The starting design was a nanobody (VHH) of 124 residues, modelled against the anti-sigma F factor antagonist from Eubacteriales. Its CDR1 and CDR2 loops rested on a largely acidic helix of the target, while CDR3 ran along a strand near the target's N-terminus.

Target sequence: MDKVQLKYETNNNTLIVELEGELDHHVAEDIRIELDDIIERKRIRNLIFDMGLLHFMDSSGIGVIMGRYKNISKLGGKVAVVEVPDKIDKIFTLAGLYRIVEKYQNKREAINRM

Starting design: AVQLQASGGGFVQPGGSLRLSCAASGFTPDINKMGWFRQAPGKEREFVSYIYLLAGKTYYEDSVKGRFTISRDNSKNTVYLQMNSLRAEDTATYYCAASDGYLSTNPLKMFDYWGQGTQVTVSS

Computed backbone of the complex, before any changes:
Amino acid sequence: MDKVQLKYETNNNTLIVELEGELDHHVAEDIRIELDDIIERKRIRNLIFDMGLLHFMDSSGIGVIMGRYKNISKLGGKVAVVEVPDKIDKIFTLAGLYRIVEKYQNKREAINRM
Amino acid sequence: AVQLQASGGGFVQPGGSLRLSCAASGFTPDINKMGWFRQAPGKEREFVSYIYLLAGKTYYEDSVKGRFTISRDNSKNTVYLQMNSLRAEDTATYYCAASDGYLSTNPLKMFDYWGQGTQVTVSS
Repeated sequence: MDKVQLKYETNNNTLIVELEGELDHHVAEDIRIELDDIIERKRIRNLIFDMGLLHFMDSSGIGVIMGRYKNISKLGGKVAVVEVPDKIDKIFTLAGLYRIVEKYQNKREAINRM
Repeated sequence: AVQLQASGGGFVQPGGSLRLSCAASGFTPDINKMGWFRQAPGKEREFVSYIYLLAGKTYYEDSVKGRFTISRDNSKNTVYLQMNSLRAEDTATYYCAASDGYLSTNPLKMFDYWGQGTQVTVSS
């Protein structure tokens, strides 16, 4: 059984990343490399993380999100999270993540409001 | 569709070297990773190495580290596997594979495009 999987879809210059499994320090660097490649190659300006299938996240996962926010915001774009499970929502609140990324119920709402 | 053409296999003595090539053709605009897998008779296909085409970051299965080197030539849409210090255990069909942005901790699940394979036989 896989510990983490990322699936992607593009809507114009918005990248939607579906996270499945566990996002921790074992995989964070690989995820950074993968996302940075797609963002550059496809000229992405906005990023949506779909958290609906994510079971676990630690501080490495926060770093992945914050690092992509830093890069996307330099381009004038926005970062959002959707389908955030209650446990992860509490982590994001305590880390202050919602000061910089937007939260929406689902990806359709995020695409419409961003 | 993406087509992958692997070449460079052959017979070699233990301790010898071979260089595999894999050229990608067809519609390749979204391919972000290419790699090598191998399968010996009666065994499951196993990961050997892959490379990110843009960043150049490389990954290796433990048993080949220090002996095999993956590289790319983006102008030719080609990756190479330099295999040194070959052992009988390296005997297998080697498959080239490509991915269009799927990430998984299981390397076999990351790759959607596969070549036909090229035989490597290491025998004294």

Residues are numbered sequentially along each chain, not by an antibody scheme. On the helix, the binder's K33 formed a salt bridge with target E34, which also took hydrogen bonds from binder N32 and Y52. On the strand, binder L103 and T105 paired backbone to backbone with target L6 and V4, respectively. All structures and outcomes were computed rather than measured, with each replacement judged by how a model scored the interface. Each trial was made from, and compared with, the best design so far, called the baseline.

Trial 1 replaced Y with N at position 102, in CDR3, and predicted binding was about the same. The tyrosine had lain along target Q5, L6 and K7 and hydrogen-bonded to Q5. The asparagine gave up those contacts and made a backbone hydrogen bond to target E34, which suggested that the ring's packing was either dispensable or compensated.

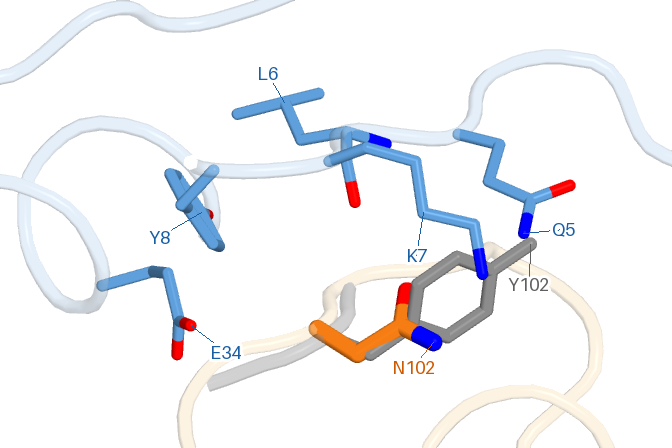
Y to N at position 102, with the old side chain in gray, the new one in orange, and target Q5, L6, K7, Y8 and E34 in blue. Here and below, any dashes link polar atoms that lie close in one sampled model; some don't hold up in repeat predictions, and the text doesn't count them.

In trial 2, L to N at position 103 was expected to reduce affinity. Besides pairing with the strand, this CDR3 leucine had nestled against target L6, I31 and E34, between strand and helix. The variant could not be placed reliably on the target. A small polar amide was probably a poor match for that partly hydrophobic surface.

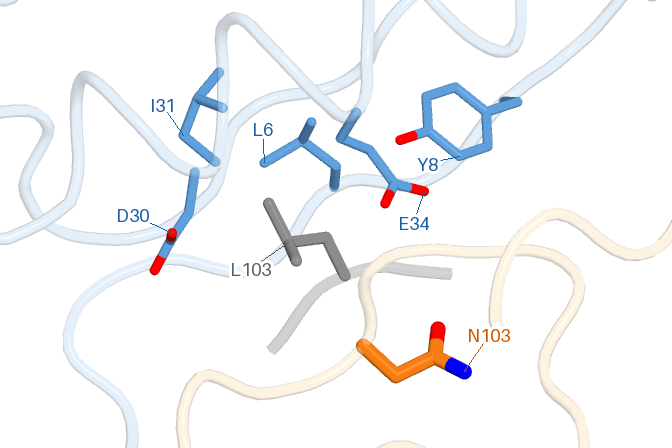
L to N at position 103, with target L6, I31 and E34.

Trial 3, L to N at position 54 in CDR2, left the modelled interaction essentially unchanged. Packing against target D37 and E40 gave way to a hydrogen bond with E40, apparently an even exchange on this polar stretch of helix. The leucine was retained.

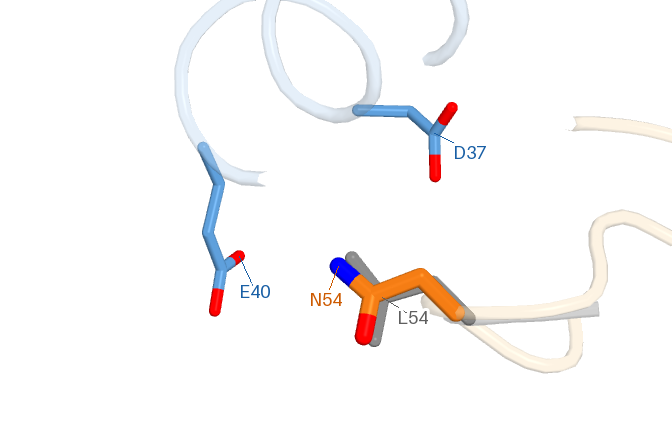
L to N at position 54, beside target D37 and E40.

Trial 4 introduced N to W at position 106, in CDR3, and was level with the baseline by the score. The asparagine had only grazed target D2. The tryptophan leaned against it, but binder K109 stopped doing so, and the gain and loss may have cancelled.

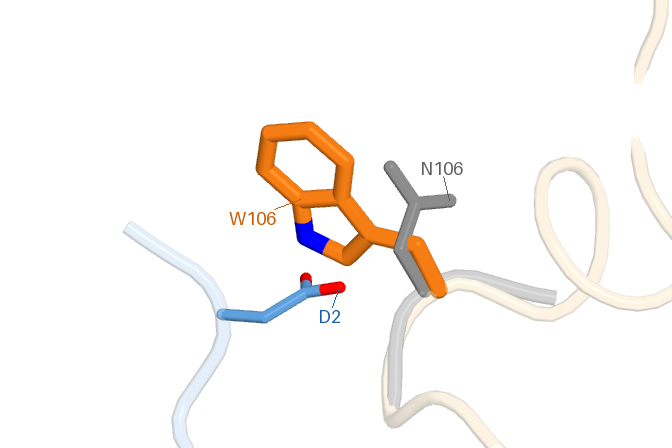
N to W at position 106, beside target D2.

With A to R at position 55, the design in trial 5 was predicted to bind more tightly. The CDR2 alanine had made no lasting contact, whereas the long, positively charged arginine reached target E40 and formed a salt bridge. This added charge pair was the likely source of the gain, and the variant became the baseline.

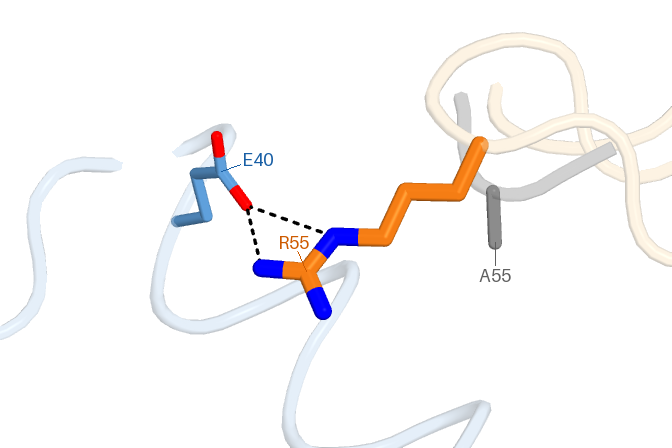
A to R at position 55, with target E40.

Trial 6 combined S to R at position 104 with T to V at position 105, and the modelled interaction became much weaker. The serine had hydrogen-bonded to target D2, and the threonine to the backbone of target K3 and V4. No dependable binding arrangement emerged for the variant, so the loss could not be traced to either replacement.

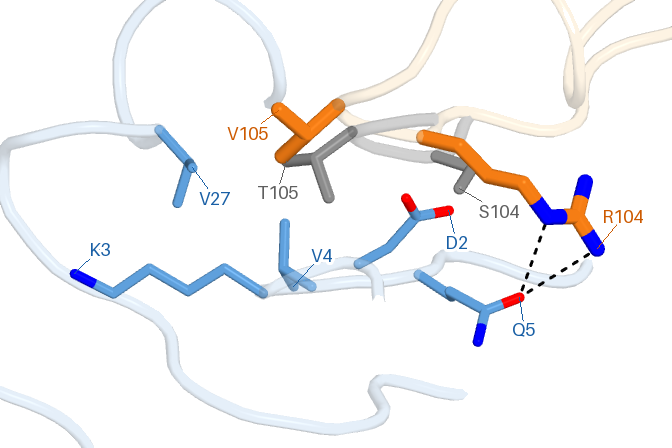
S to R at position 104 and T to V at position 105, with target D2, K3, V4 and Q5.

Trial 7 paired L to T at position 54 with T to V at position 105 and was far inferior by the score. Binder T54 hydrogen-bonded to target D37 and touched E40 and R41. Binder V105, however, lost the bonds to target K3 and V4 and lay against M1 and D2 instead. Valine has threonine's shape without its hydroxyl, so a loosened hold on the strand was a plausible cause, although position 54 could have contributed.

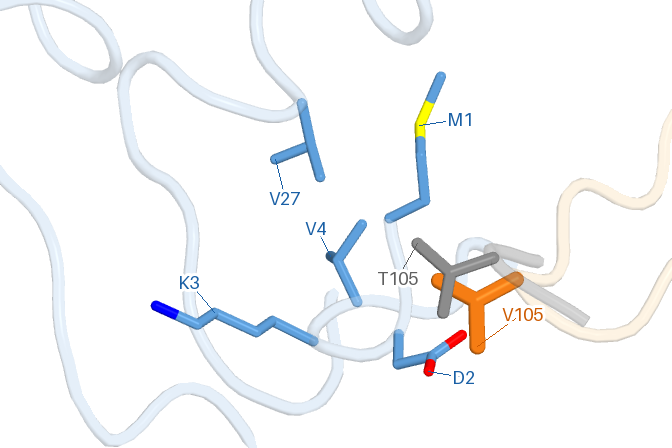
T to V at position 105, with target M1, D2, K3 and V4.

In trial 8, K to Q at position 57 and T to V at position 105 were together expected to reduce affinity. The glutamine preserved the lysine's contact with target I33. The valine rested on target D2 and K3 without the threonine's hydrogen bonds. Elsewhere, binder L103 took over from Y59 in packing against target D30, and binder K109 lost its packing on target D2. The repeated losses with valine pointed to a role for the hydroxyl at 105, though this replacement was never tested alone.

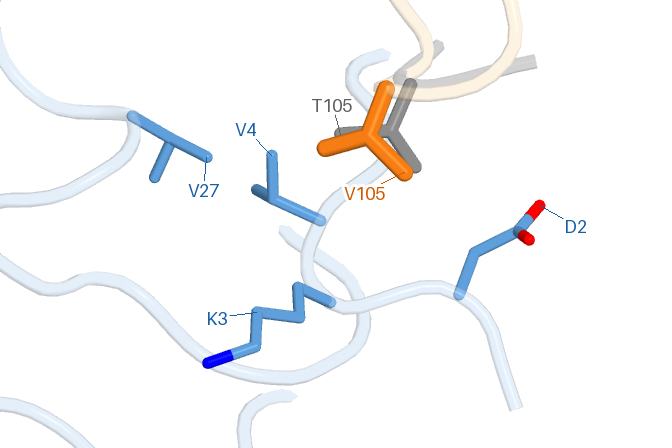
T to V at position 105, with target D2, K3, V4 and V27.

Trial 9, with K to P at position 33 and N to H at position 106, was predicted to bind much more weakly. Its placement on the target was uncertain. The CDR1 lysine had supplied the salt bridge to target E34, while the asparagine had scarcely met the target. Position 33 was thus the likelier cause, since proline removes the charge and constrains the backbone, but the effects were not separated.

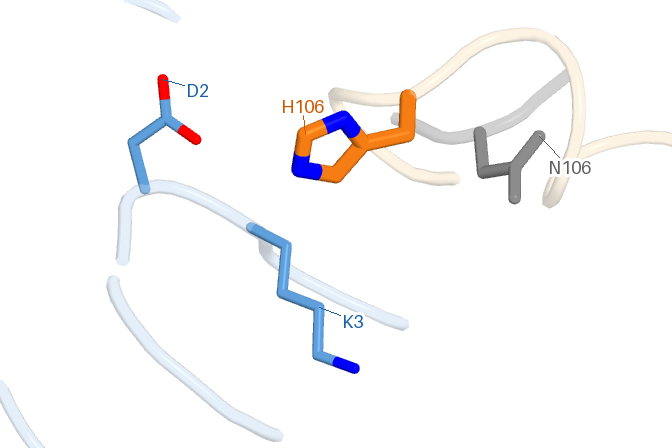
N to H at position 106, near target D2 and K3.

Trial 10 brought K to Y at position 57 and S to N at position 104, and the modelled interaction grew stronger. The tyrosine lay on target I33 as the lysine had, perhaps offering that hydrophobic side chain a better surface. At 104, the hydrogen bond moved from target D2 to Q5. Binder D30 gained a salt bridge to target K42, binder T105 traded its bond to the target K3 backbone for packing on K3 and V4, and binder K109 let go of target D2. Neither replacement could be credited alone, and both joined R55 in the baseline.

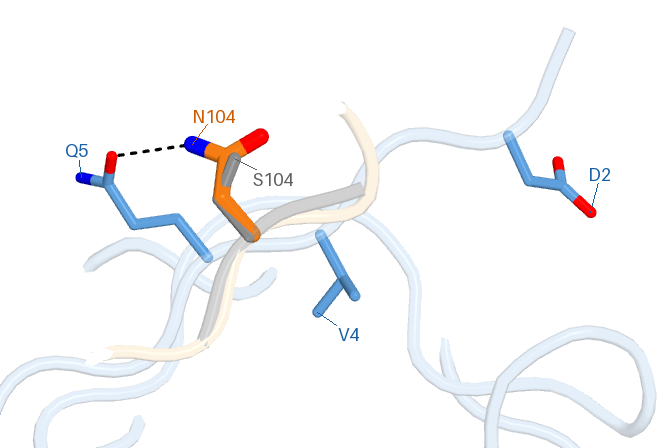
S to N at position 104, with target D2, V4 and Q5.

In trial 11, Y to F at position 57 with L to R at position 103 was expected to reduce affinity sharply. The phenylalanine still covered target I33. The arginine, in contrast, lost the leucine's backbone pairing and its contacts with target L6 and I31, and only brushed E34. Binder N104 also lost its bond to target Q5. A charged side chain seemed ill suited to position 103, despite the acidic residues nearby.

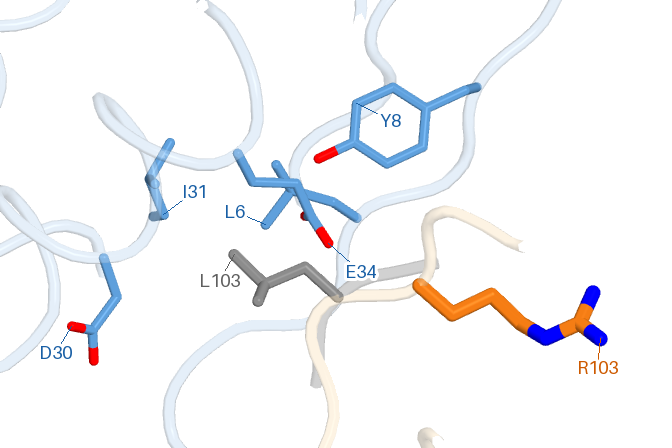
L to R at position 103, with target L6, D30, I31 and E34.

Trial 12, D to W at position 30 in the binder's CDR1, was inferior by the score. The aspartate had made a backbone hydrogen bond to target R41 and a salt bridge with K42, whereas the tryptophan merely skimmed R41. At this basic end of the helix, negative charge appeared to be worth more than bulk.

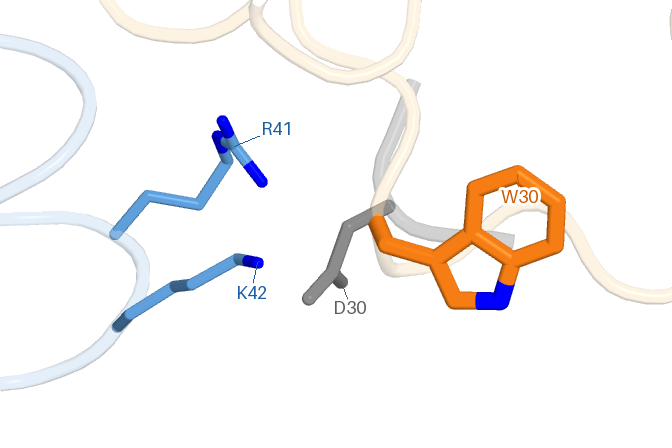
D to W at binder position 30, with target R41 and K42.

After L to V at position 103, the design in trial 13 was predicted to bind far more weakly. The backbone bond to target L6 and the contact with E34 survived, but the packing against L6 and I31 did not, and contacts shifted in all the CDR loops. Hydrophobic character alone was evidently insufficient: the side chain probably also needed the length to reach those residues.

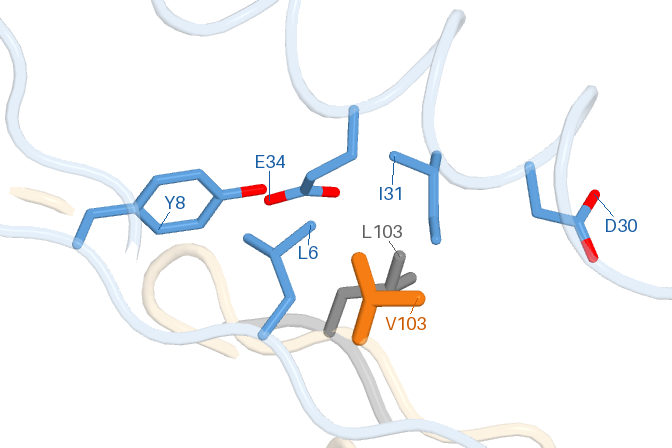
L to V at position 103, with target L6, I31 and E34.

Trial 14 joined K to L at position 33 with Y to R at position 59, and the modelled interaction weakened greatly. The replacements removed both the charge that paired with target E34 and the CDR2 tyrosine that had rested on and hydrogen-bonded to target D30. Without a trustworthy structure of the new complex, their shares in the loss remained unknown.

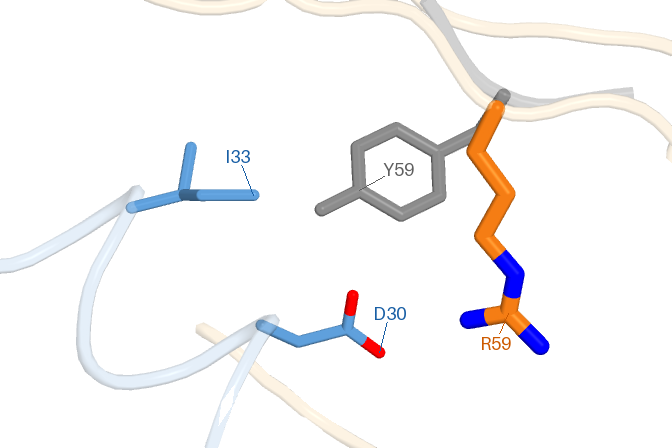
Y to R at position 59, with target D30 and I33.

In trial 15, K to N at position 33 alone was expected to reduce affinity severely. The model found no convincing way to seat this variant. Asparagine is short and neutral and cannot reproduce the salt bridge with target E34, so the result supported reading that bridge as an anchor of the interface.

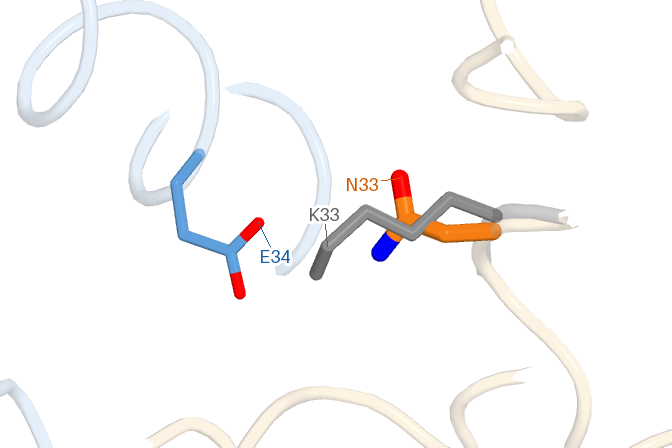
K to N at position 33, with the variant laid onto the earlier design's pose beside target E34.

Trial 16, R to T at position 55, was far inferior to the baseline by the score. Threonine could not keep the salt bridge with target E40, and the variant had no well-defined position on the target. The missing bridge did not fully explain so large a loss, since the starting design had been seated with alanine here.

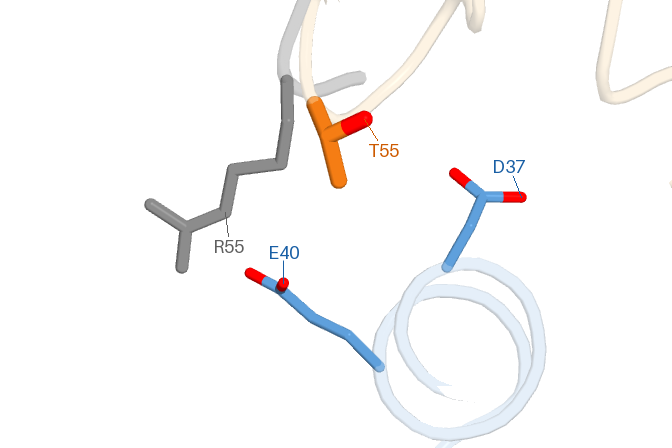
R to T at position 55, with target D37 and E40.

Trial 17 combined K to E at position 33 with Y to W at position 102 and was predicted to bind much more weakly. The tyrosine had contacted target Q5, K7 and E34, but the new contacts could not be established. Glutamate at 33 would face the like charge of target E34, in keeping with the other losses at this position, although an effect of the tryptophan could not be excluded.

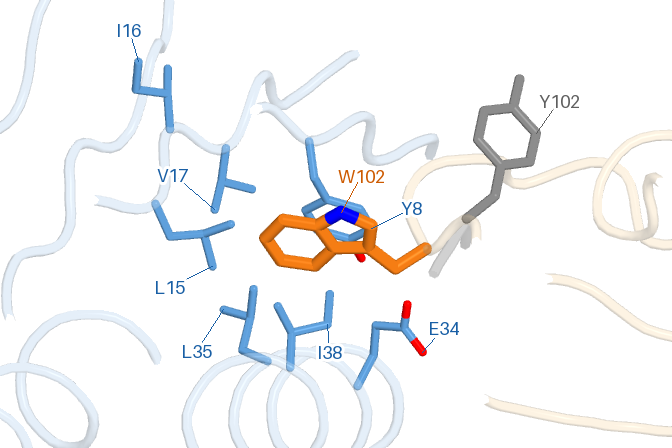
Y to W at position 102, with the variant laid onto the earlier design's pose and target Y8, E34, L35 and I38 among the residues drawn.

In trial 18, L to Y at position 103 and T to S at position 105 were expected to enhance affinity. The tyrosine kept the backbone pairing and set a larger side chain against target L6, I31 and E34. The serine, which retains a hydroxyl, gave up the threonine's packing but stayed paired with target V4 and added hydrogen bonds to the backbone of K3 and V4. Binder N104 and N106 gained hydrogen bonds to target D2, while binder D30 and N32 lost theirs to target R41 and E34, respectively. A better overall fit of CDR3 may have been responsible, and both replacements entered the baseline.

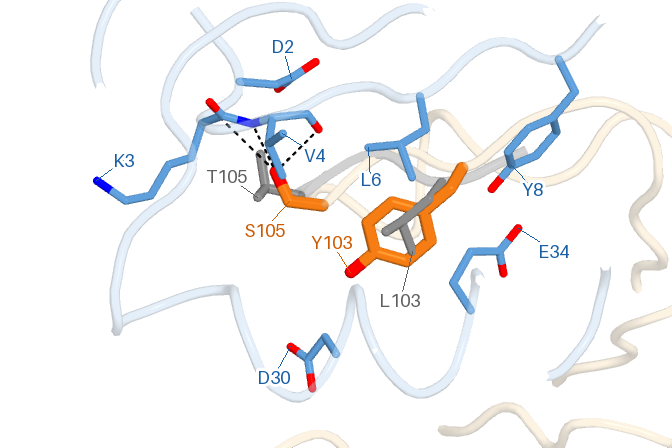
L to Y at position 103 and T to S at position 105, with target D2, K3, V4, L6 and E34.

Trial 19, Y to F at position 103 with S to T at position 105, made no appreciable difference to predicted binding. The phenylalanine stayed on target L6 and E34 and touched D30 in place of I31. The threonine kept the serine's hydrogen bonds and added packing against target K3, V4 and V27, while binder Y102 and N106 lost some packing. In this combination the tyrosine's hydroxyl seemed dispensable, and the baseline stood.

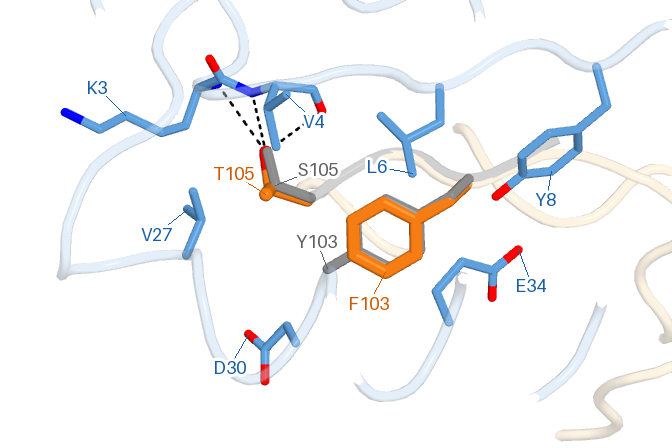
Y to F at position 103 and S to T at position 105, with target K3, V4, L6, V27, D30 and E34.

The best design was therefore that of trial 18. It carried A to R at position 55, K to Y at 57, L to Y at 103, S to N at 104 and T to S at 105. Its interface was modelled with confidence, and it was predicted to bind far more tightly than the starting design.

Final design: AVQLQASGGGFVQPGGSLRLSCAASGFTPDINKMGWFRQAPGKEREFVSYIYLLRGYTYYEDSVKGRFTISRDNSKNTVYLQMNSLRAEDTATYYCAASDGYYNSNPLKMFDYWGQGTQVTVSS

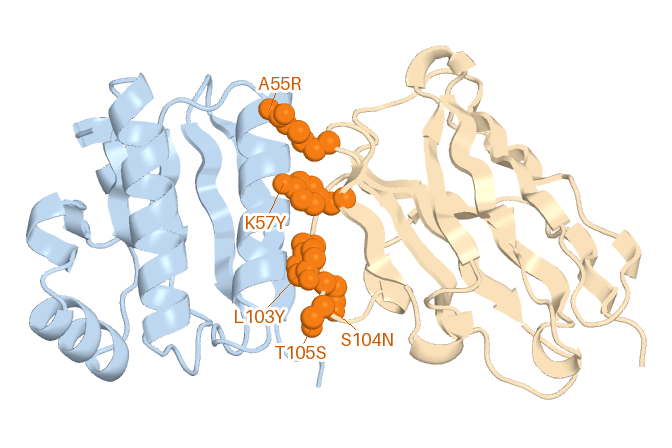
The whole final complex, with the target in pale blue, the binder in pale orange, and the side chains that differ from the start as orange spheres.

Along the target's helix, the predictions favored complementary charges: binder K33 opposite target E34, binder R55 opposite target E40, and binder D30 beside target R41 and K42. Binder tyrosines 52, 57 and 59 covered the helix around target D30, I33 and E34, though their individual contributions were not isolated. Along the strand, the predictions favored a CDR3 paired with the backbone of target V4 and L6, with leucine or an aromatic ring at 103 to fill the space between strand and helix, serine or threonine at 105, and a small polar residue at 104. Binder positions 54, 102 and 106 each tolerated the single replacement tried there. The changes to avoid, by these predictions, were removal of the charge at binder position 30, 33 or 55, a short or charged side chain at 103, and probably loss of the hydroxyl at 105.